Q: A phenylalanine sits among acidic residues on one of the target's helices. What protein is this, and what is the binder?

A: The target is a bacterial acyl carrier protein, and the binder is a 68-residue helical minibinder. All structures and mutation effects here come from computer prediction, not measurement.

Q: So these are the starting sequences.

Target: MTTTLEGLRAILVKDYQLDPDAVTLDAPLEGLGIDSLGVAELMFTVEDQFRIRLSPDAVPLTTVGDVVRHIDELTAMQHGGDAQIGVVMMESSCVR

Binder: SMRRRELERELRELKEEAEAELKKFEELFEEYKRAGASSEAFDRLHEAKKSYFKRMRKKRVAVRRELA

Predicted starting complex, target first:
């Protein structure tokens, strides 16, 4: 499970009222009730959350996993793969 | 009831408007690219699109809340 997926799941649960258990990498966005308009709106929320800019060359996004990959690609391109932006939880809570 | 049907119609119309605007924005981005628009022009168009769709989503959410 990636920090990108966790951040995206939080958005979908909060803003789209989705069951967190339904938000899996294989889940089709249309199967979650997110049509192309909903995807466009989701991407703007993702821009704010992950501090990235949408590309004019945006590719079709079919599943949750497609969105995660797109976010990671844009983060790497726009931030040079340096520090993760605003979503990284590298702290393990009390796990020993 | 008449009120519920009014709200359902409004929700459908808001969605149709937003879908049409999405296509217009997509066409406009292509036209800007073809015309060699400045990066500042692309940024303004991007922000206009973002602002519009965030506002439209809020309107649809408000209508859905009244339907519930």
């Amino acid at each position: 499970m990636t920090t990108t997926l966790e951040g995206l799941r939080a958005i979908l649960v909060k803003d789209y009222q989705l069951d967190p258990d339904a938000v899996t990498l294989d889940a089709p966005l249309e199967g979650l009730g997110i049509d192309s308009l909903g995807v466009a709106e989701l991407m703007f929320t993702v821009e704010d959350q992950f501090r990235i800019r949408l590309s004019p060359d945006a590719v079709p996004l079919t599943t949750v996993g497609d969105v995660v990959r797109h976010i990671d690609e844009l983060t790497a391109m726009q931030h040079g793969g340096d520090a993760q932006i605003g979503v990284v939880m590298m702290e393990s809570s009390c796990v020993r | 009831s008449m009120r519920r049907r009014e709200l359902e119609r409004e929700l459908r119309e808001l969605k149709e408007e937003a879908e049409a605007e999405l296509k217009k924005f997509e066409e406009l981005f292509e036209e800007y690219k073809r015309a060699g628009a400045s990066s500042e022009a692309f940024d303004r168009l991007h922000e206009a699109k973002k602002s519009y769709f965030k506002r439209m989503r809020k309107k649809r959410v408000a209508v859905r809340r009244e339907l519930a």

How are candidates compared?

A: Each adds mutations to the template, the best binder so far, and is judged against it. The starting binder faces that phenylalanine, the target's Phe44, with its second helix, while its first lies by the target's Leu37.

Q: Should phenylalanine in place of the binder's Arg57 go into affinity maturation?

A: Yes, it is predicted to boost binding, and it joins the template. Arginine packs against the target's Asp15, Tyr16 and Glu41 and hydrogen-bonds to the Asp15 backbone. The ring loses that bond but keeps the packing, suggesting that nonpolar coverage suits this patch despite its acids. The binder's Leu22 also gains contact with the target's Leu37.

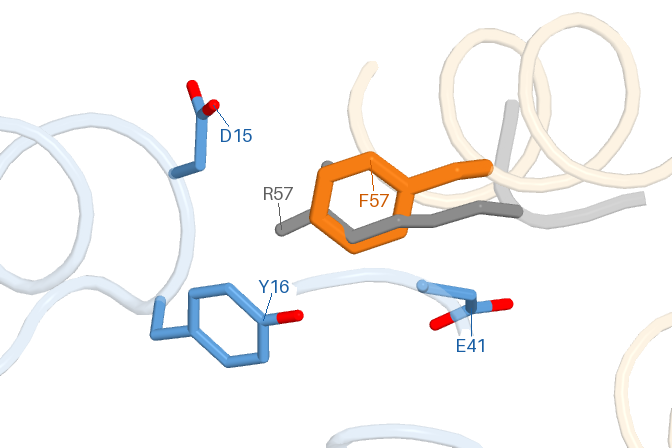
Phenylalanine (orange) replaces Arg57 (gray) beside the target's Asp15, Tyr16 and Glu41 (blue). Each close-up shows one of several predicted models, with close polar atoms joined by dashes; some don't hold up in repeat predictions, and the text doesn't count them.

Q: Is leucine in place of Phe29, with tyrosine in place of Lys54, bad news?

A: Yes, predicted binding suffers. Leucine nearly loses phenylalanine's contact with the target's Pro56, and tyrosine gives up lysine's salt bridge to the target's Asp48 without new packing. Either could be responsible.

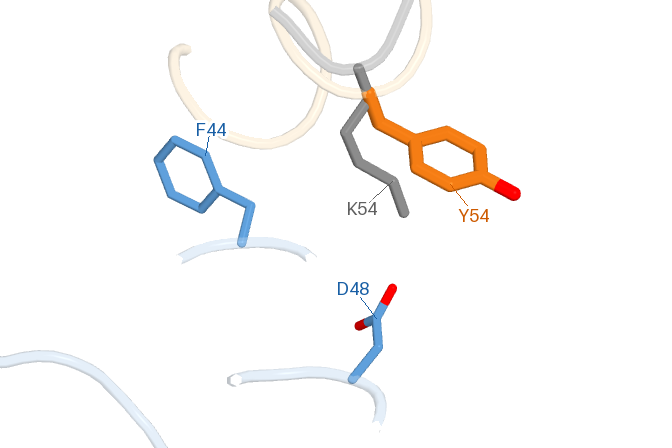
Tyrosine replaces Lys54 near the target's Phe44 and Asp48.

Q: What verdict would you give glutamate in place of Lys50?

A: Very unfavourable: predicted binding drops sharply, and no reliable bound arrangement emerges. Lysine lies against the target's Phe44 and pairs with its Glu47 and Asp48, so a negative charge here is probably repelled.

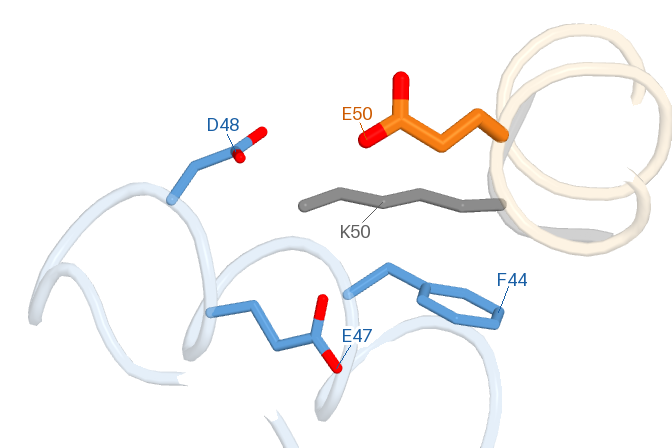
Glutamate replaces Lys50, overlaid on the earlier pose, near the target's Phe44, Glu47 and Asp48.

Q: Does binding get worse or better with valine in place of Phe57?

A: Much worse, most likely; the prediction cannot place the binder with confidence. Valine is nonpolar but short and branched near the backbone, so it may fail to reach the ring's patch on the target.

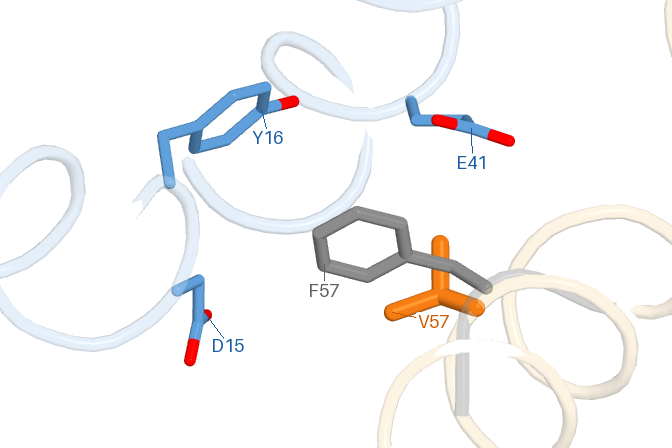
Valine replaces Phe57, overlaid on the earlier pose, near the target's Asp15, Tyr16 and Glu41.

Q: Would you expect glutamate in place of Phe57 to help engage the target?

A: No, it is expected to hinder engagement. The ring's packing disappears, and the new acid sits near the target's Glu41, where like charges presumably repel. The binder's Leu22 also leaves the target's Leu37.

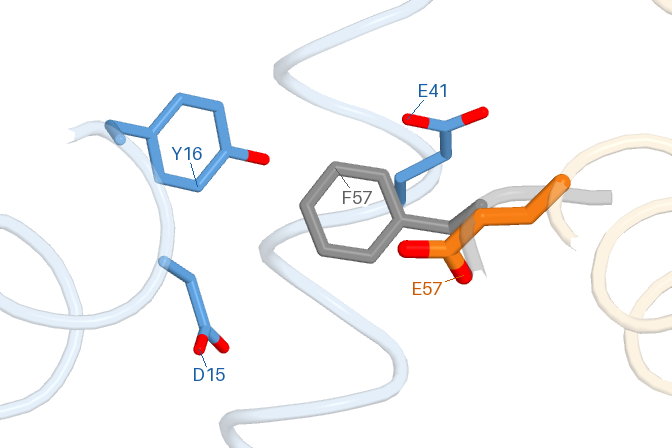
Glutamate replaces Phe57 beside the target's Asp15, Tyr16 and Glu41.

Q: Does glutamate in place of Asp43, with valine in place of Arg60, count as a gain of binding?

A: No, it is a large predicted loss. Position 43 keeps its salt bridge to the target's Arg53, but valine cannot replace arginine's bridge to the target's Glu41. The binder's Leu22 loses its packing too, although its Lys15 and His46 gain contacts. The missing bridge is a plausible cause, but is not isolated.

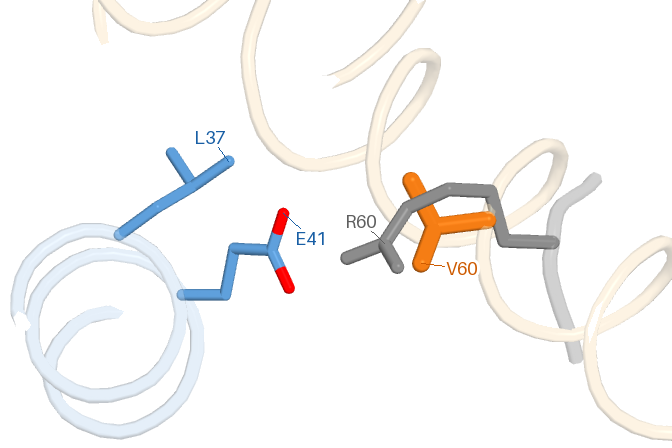
Valine replaces Arg60 near the target's Leu37 and Glu41.

Q: Should glutamate in place of both Asp43 and Lys59 go into affinity maturation?

A: Optional; predicted binding is about the same, so the template stays. Either acid at 43 pairs with the target's Arg53, to which the binder's His46 now hydrogen-bonds, and position 59 has no lasting target contact either way. This casts more suspicion on valine in the previous candidate.

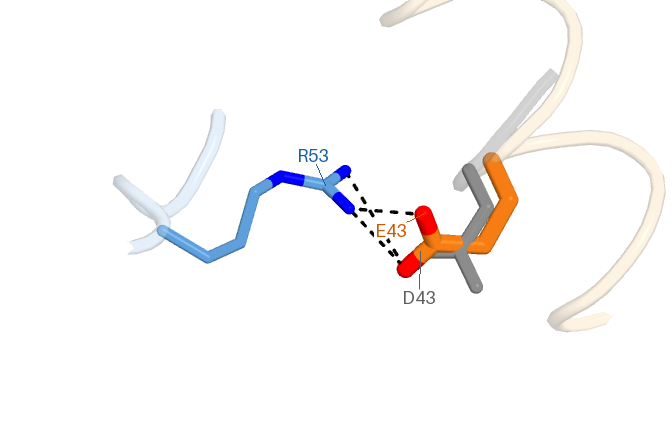
Glutamate replaces Asp43 beside the target's Arg53.

Q: Is leucine in place of Lys54 bad news?

A: No, good news: predicted binding rises, and this becomes the template. The salt bridge to the target's Asp48 gives way to packing on its Phe44. Covering that ring seems worth more than the charge pair, even though the binder's Leu22 slips off the target's Leu37 and Ala40.

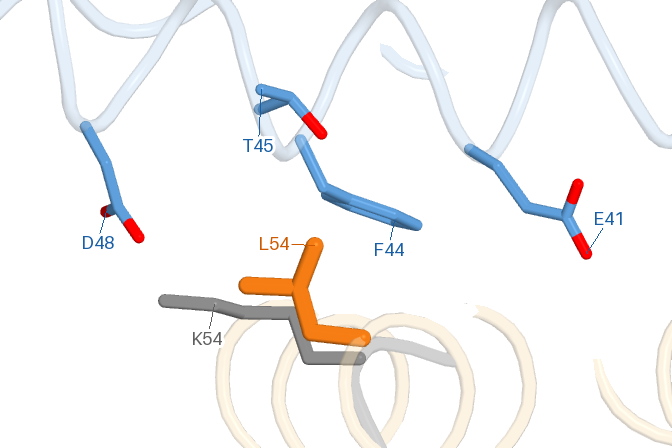
Leucine replaces Lys54 among the target's Glu41, Phe44, Thr45 and Asp48.

Q: What is your verdict on histidine in place of Leu22?

A: Unfavourable; predicted binding goes down. Histidine packs on the target's Leu37, which leucine only grazes, and the binder's Arg64 gains a hydrogen bond to the target's Asp15 backbone. These contacts don't explain the loss, though a polar ring may suit this nonpolar spot poorly.

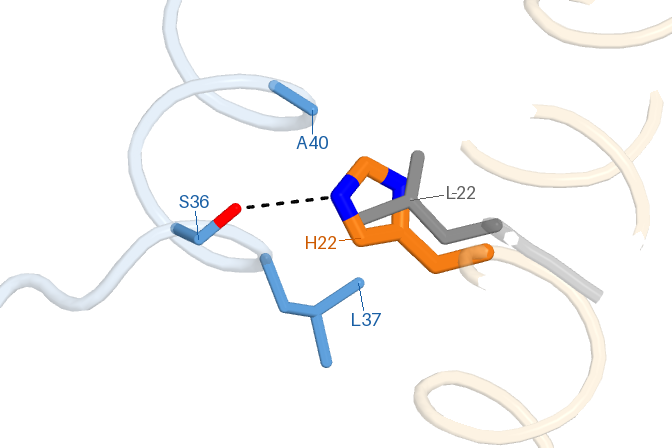
Histidine replaces Leu22 near the target's Ser36, Leu37 and Ala40.

Q: Is binding worse or better with glutamate in place of Asp43 and arginine in place of Phe57?

A: Far worse, by prediction. Position 43 still pairs with the target's Arg53. Arginine keeps the ring's packing partners, and adds a salt bridge to the target's Asp15 and hydrogen bonds to its Tyr16 and Thr45. Earlier candidates point to arginine as the likelier cause; perhaps those bonds don't repay the cost of stripping water from charged groups.

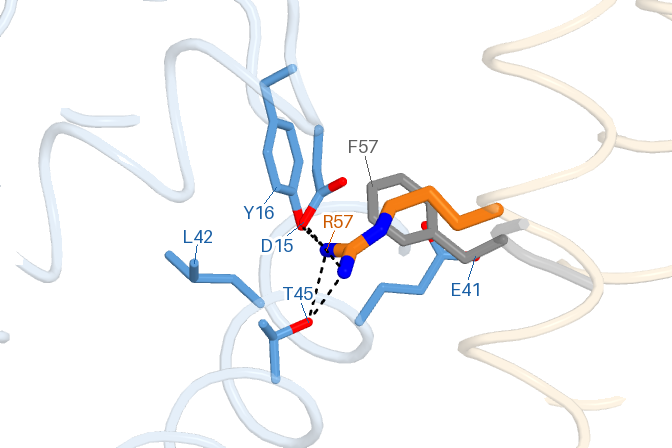
Arginine replaces Phe57 among the target's Asp15, Tyr16, Glu41, Leu42 and Thr45.

Q: Would you expect methionine in place of Glu19 to help?

A: No, modelled engagement is essentially unchanged, and it is not kept. Methionine removes a negative charge near the target's Asp35 and packs on its Leu37, but neither seems to count for much.

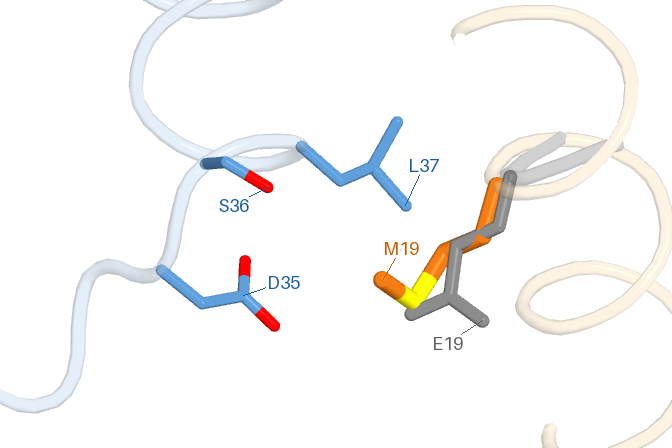
Methionine replaces Glu19 near the target's Asp35, Ser36 and Leu37.

Q: Take tyrosine in place of Lys15, phenylalanine in place of Leu22, aspartate in place of Glu47 and serine in place of Lys49. Is that a gain of binding?

A: Yes, a predicted gain, and all four enter the template. Tyrosine trades a salt bridge with the target's Asp35 for a hydrogen bond, and packs on its Leu37. Phenylalanine covers the target's Ser36, Leu37 and Ala40, where leucine makes little contact. Aspartate pairs with the target's Arg53, whereas glutamate has no steady partner. Serine largely gives up lysine's contact with the target's Phe44. No single mutation can take the credit.

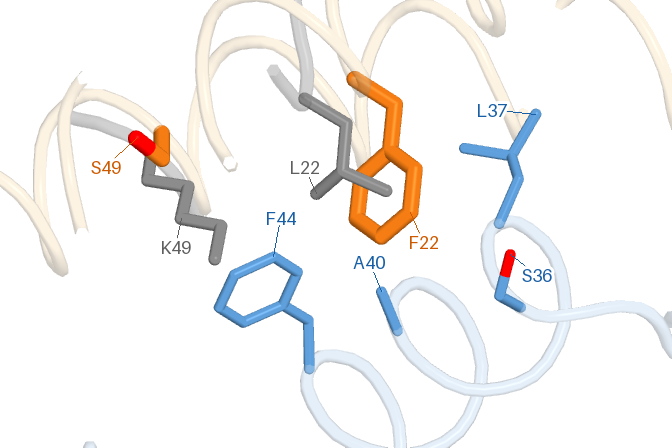
Phenylalanine replaces Leu22 and serine replaces Lys49, near the target's Ser36, Leu37, Ala40 and Phe44.

Q: Should isoleucine in place of Phe29, with leucine in place of Phe53, go into affinity maturation?

A: Yes, the pair is predicted to boost binding and is carried forward. Isoleucine only brushes the target's Pro56, where the ring packs, but the binder's Lys33 gains a hydrogen bond to that proline's backbone. Leucine keeps the contact with the target's Phe44 and loses the one with its Leu37. Smaller side chains may let the binder settle differently, though the contacts leave the cause unclear.

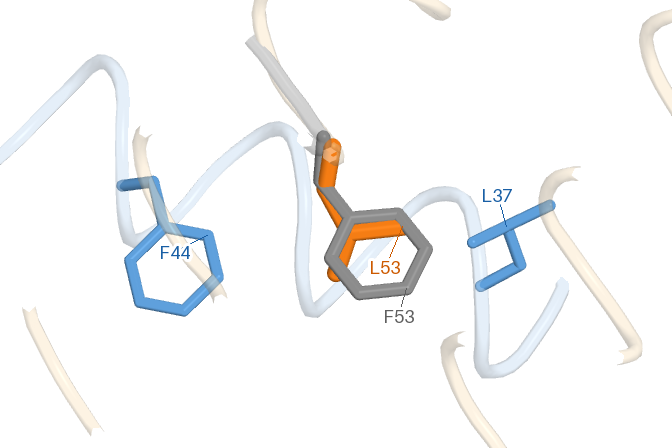
Leucine replaces Phe53 near the target's Leu37 and Phe44.

Q: Is glutamine in place of Glu19 bad news?

A: No, the prediction is neutral, and the template stands. Glutamine packs on the target's Leu37, which glutamate hardly reaches, but as with methionine this brings no clear benefit.

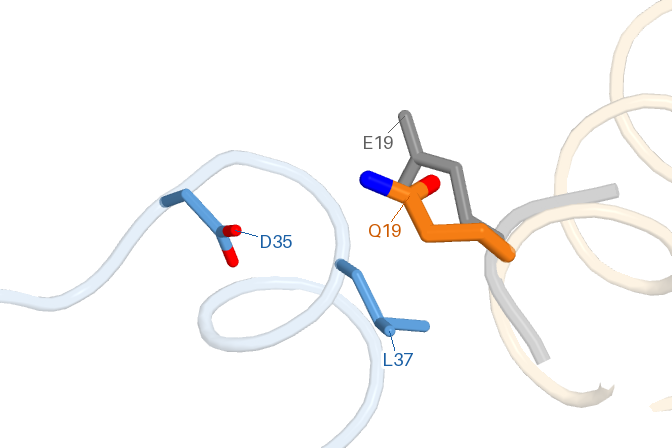
Glutamine replaces Glu19 near the target's Asp35 and Leu37.

Q: What verdict would you give leucine in place of Phe57?

A: Neutral; predicted binding is flat, and phenylalanine stays. Leucine packs on the target's Glu41 but no longer on its Asp15 or Tyr16. A nonpolar side chain longer than valine appears sufficient, at least in this template.

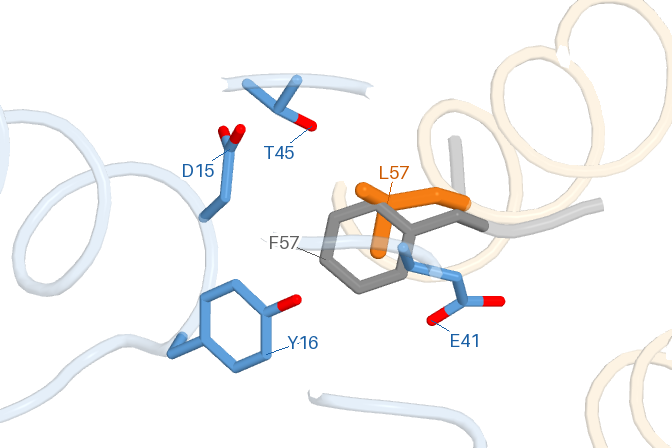
Leucine replaces Phe57 near the target's Asp15, Tyr16, Glu41 and Thr45.

Q: Does binding get worse or better with arginine in place of Tyr15?

A: Neither, the prediction suggests, so tyrosine remains. Arginine loses the hydrogen bond to the target's Asp35 and most of the contact with its Leu37, so those interactions look dispensable.

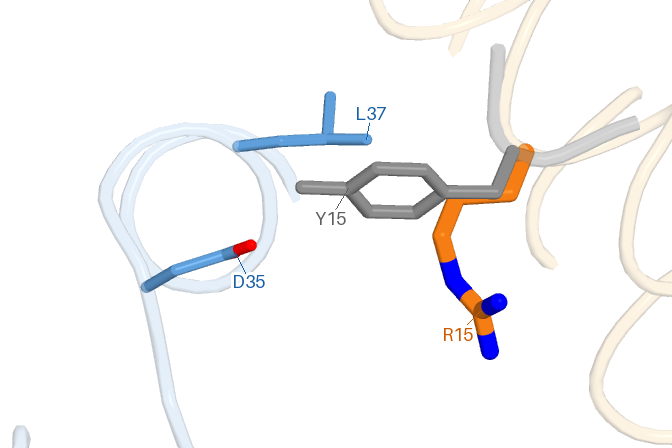
Arginine replaces Tyr15 near the target's Asp35 and Leu37.

Q: Would you expect help from phenylalanine in place of Tyr15, aspartate in place of Phe22, glutamate in place of Asp47 and serine in place of Arg65?

A: No, they are expected to hinder engagement severely, and no dependable complex is predicted. In the template, Tyr15 bonds to the target's Asp35, Asp47 to its Arg53 and Arg65 to its Lys14 backbone, while Phe22 covers its Leu37 and Ala40. An acid on that nonpolar patch is a natural suspect, but the effects cannot be separated.

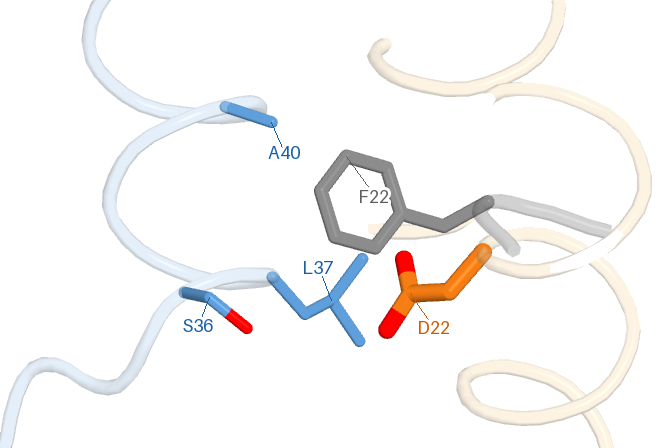
Aspartate replaces Phe22, overlaid on the earlier pose, near the target's Ser36, Leu37 and Ala40.

Q: Is aspartate in place of Glu19, with asparagine in place of Ser49, a gain of binding?

A: No, predicted binding is level, and neither is kept. Both acids merely skim the target's Leu37. Asparagine packs on the target's Phe44 more than serine does, and the binder's Leu53 now reaches the target's Leu37, without evident benefit.

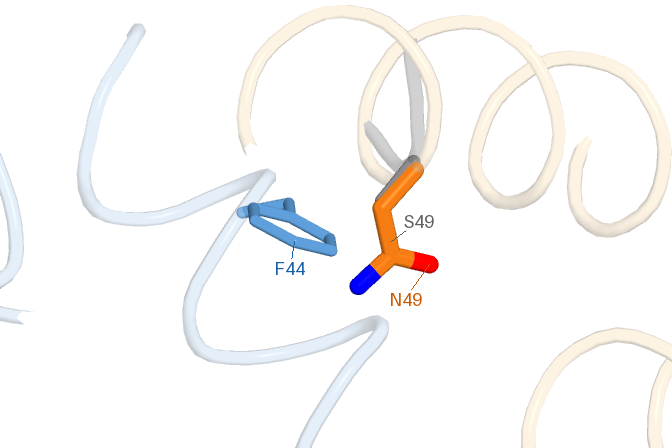
Asparagine replaces Ser49 beside the target's Phe44.

Q: Which design is best overall?

A: The template that gains Ile29 and Leu53, which also carries Tyr15, Phe22, Asp47, Ser49, Leu54 and Phe57. It is predicted to bind far better than the start, with a confidently modelled interface.

Final binder: SMRRRELERELRELYEEAEAEFKKFEELIEEYKRAGASSEAFDRLHDASKSYLLRMFKKRVAVRRELA

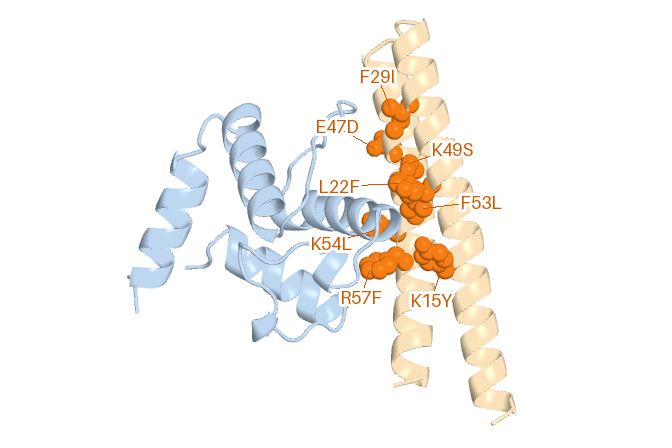
The final complex shows the target in pale blue, the binder in pale orange and the mutated side chains as orange spheres.

Q: What does this target want from a binder?

A: The predictions favor nonpolar packing flanked by matched charges. The target's Phe44 is the hub, covered by the binder's His46, Lys50, Leu53 and Leu54. Position 57 suits phenylalanine or leucine, and phenylalanine at 22, though never tested alone, fits over the target's Leu37 and Ala40.

Around that core, they favor keeping Lys50 by the target's Glu47 and Asp48, probably Arg60 by its Glu41, and acids at 43 and 47 facing its Arg53. Positions 15, 19 and 49 look tolerant. They weigh against glutamate at 50, valine or a charged residue at 57, and histidine or probably aspartate at 22. Extra contacts alone do not guarantee better predicted binding.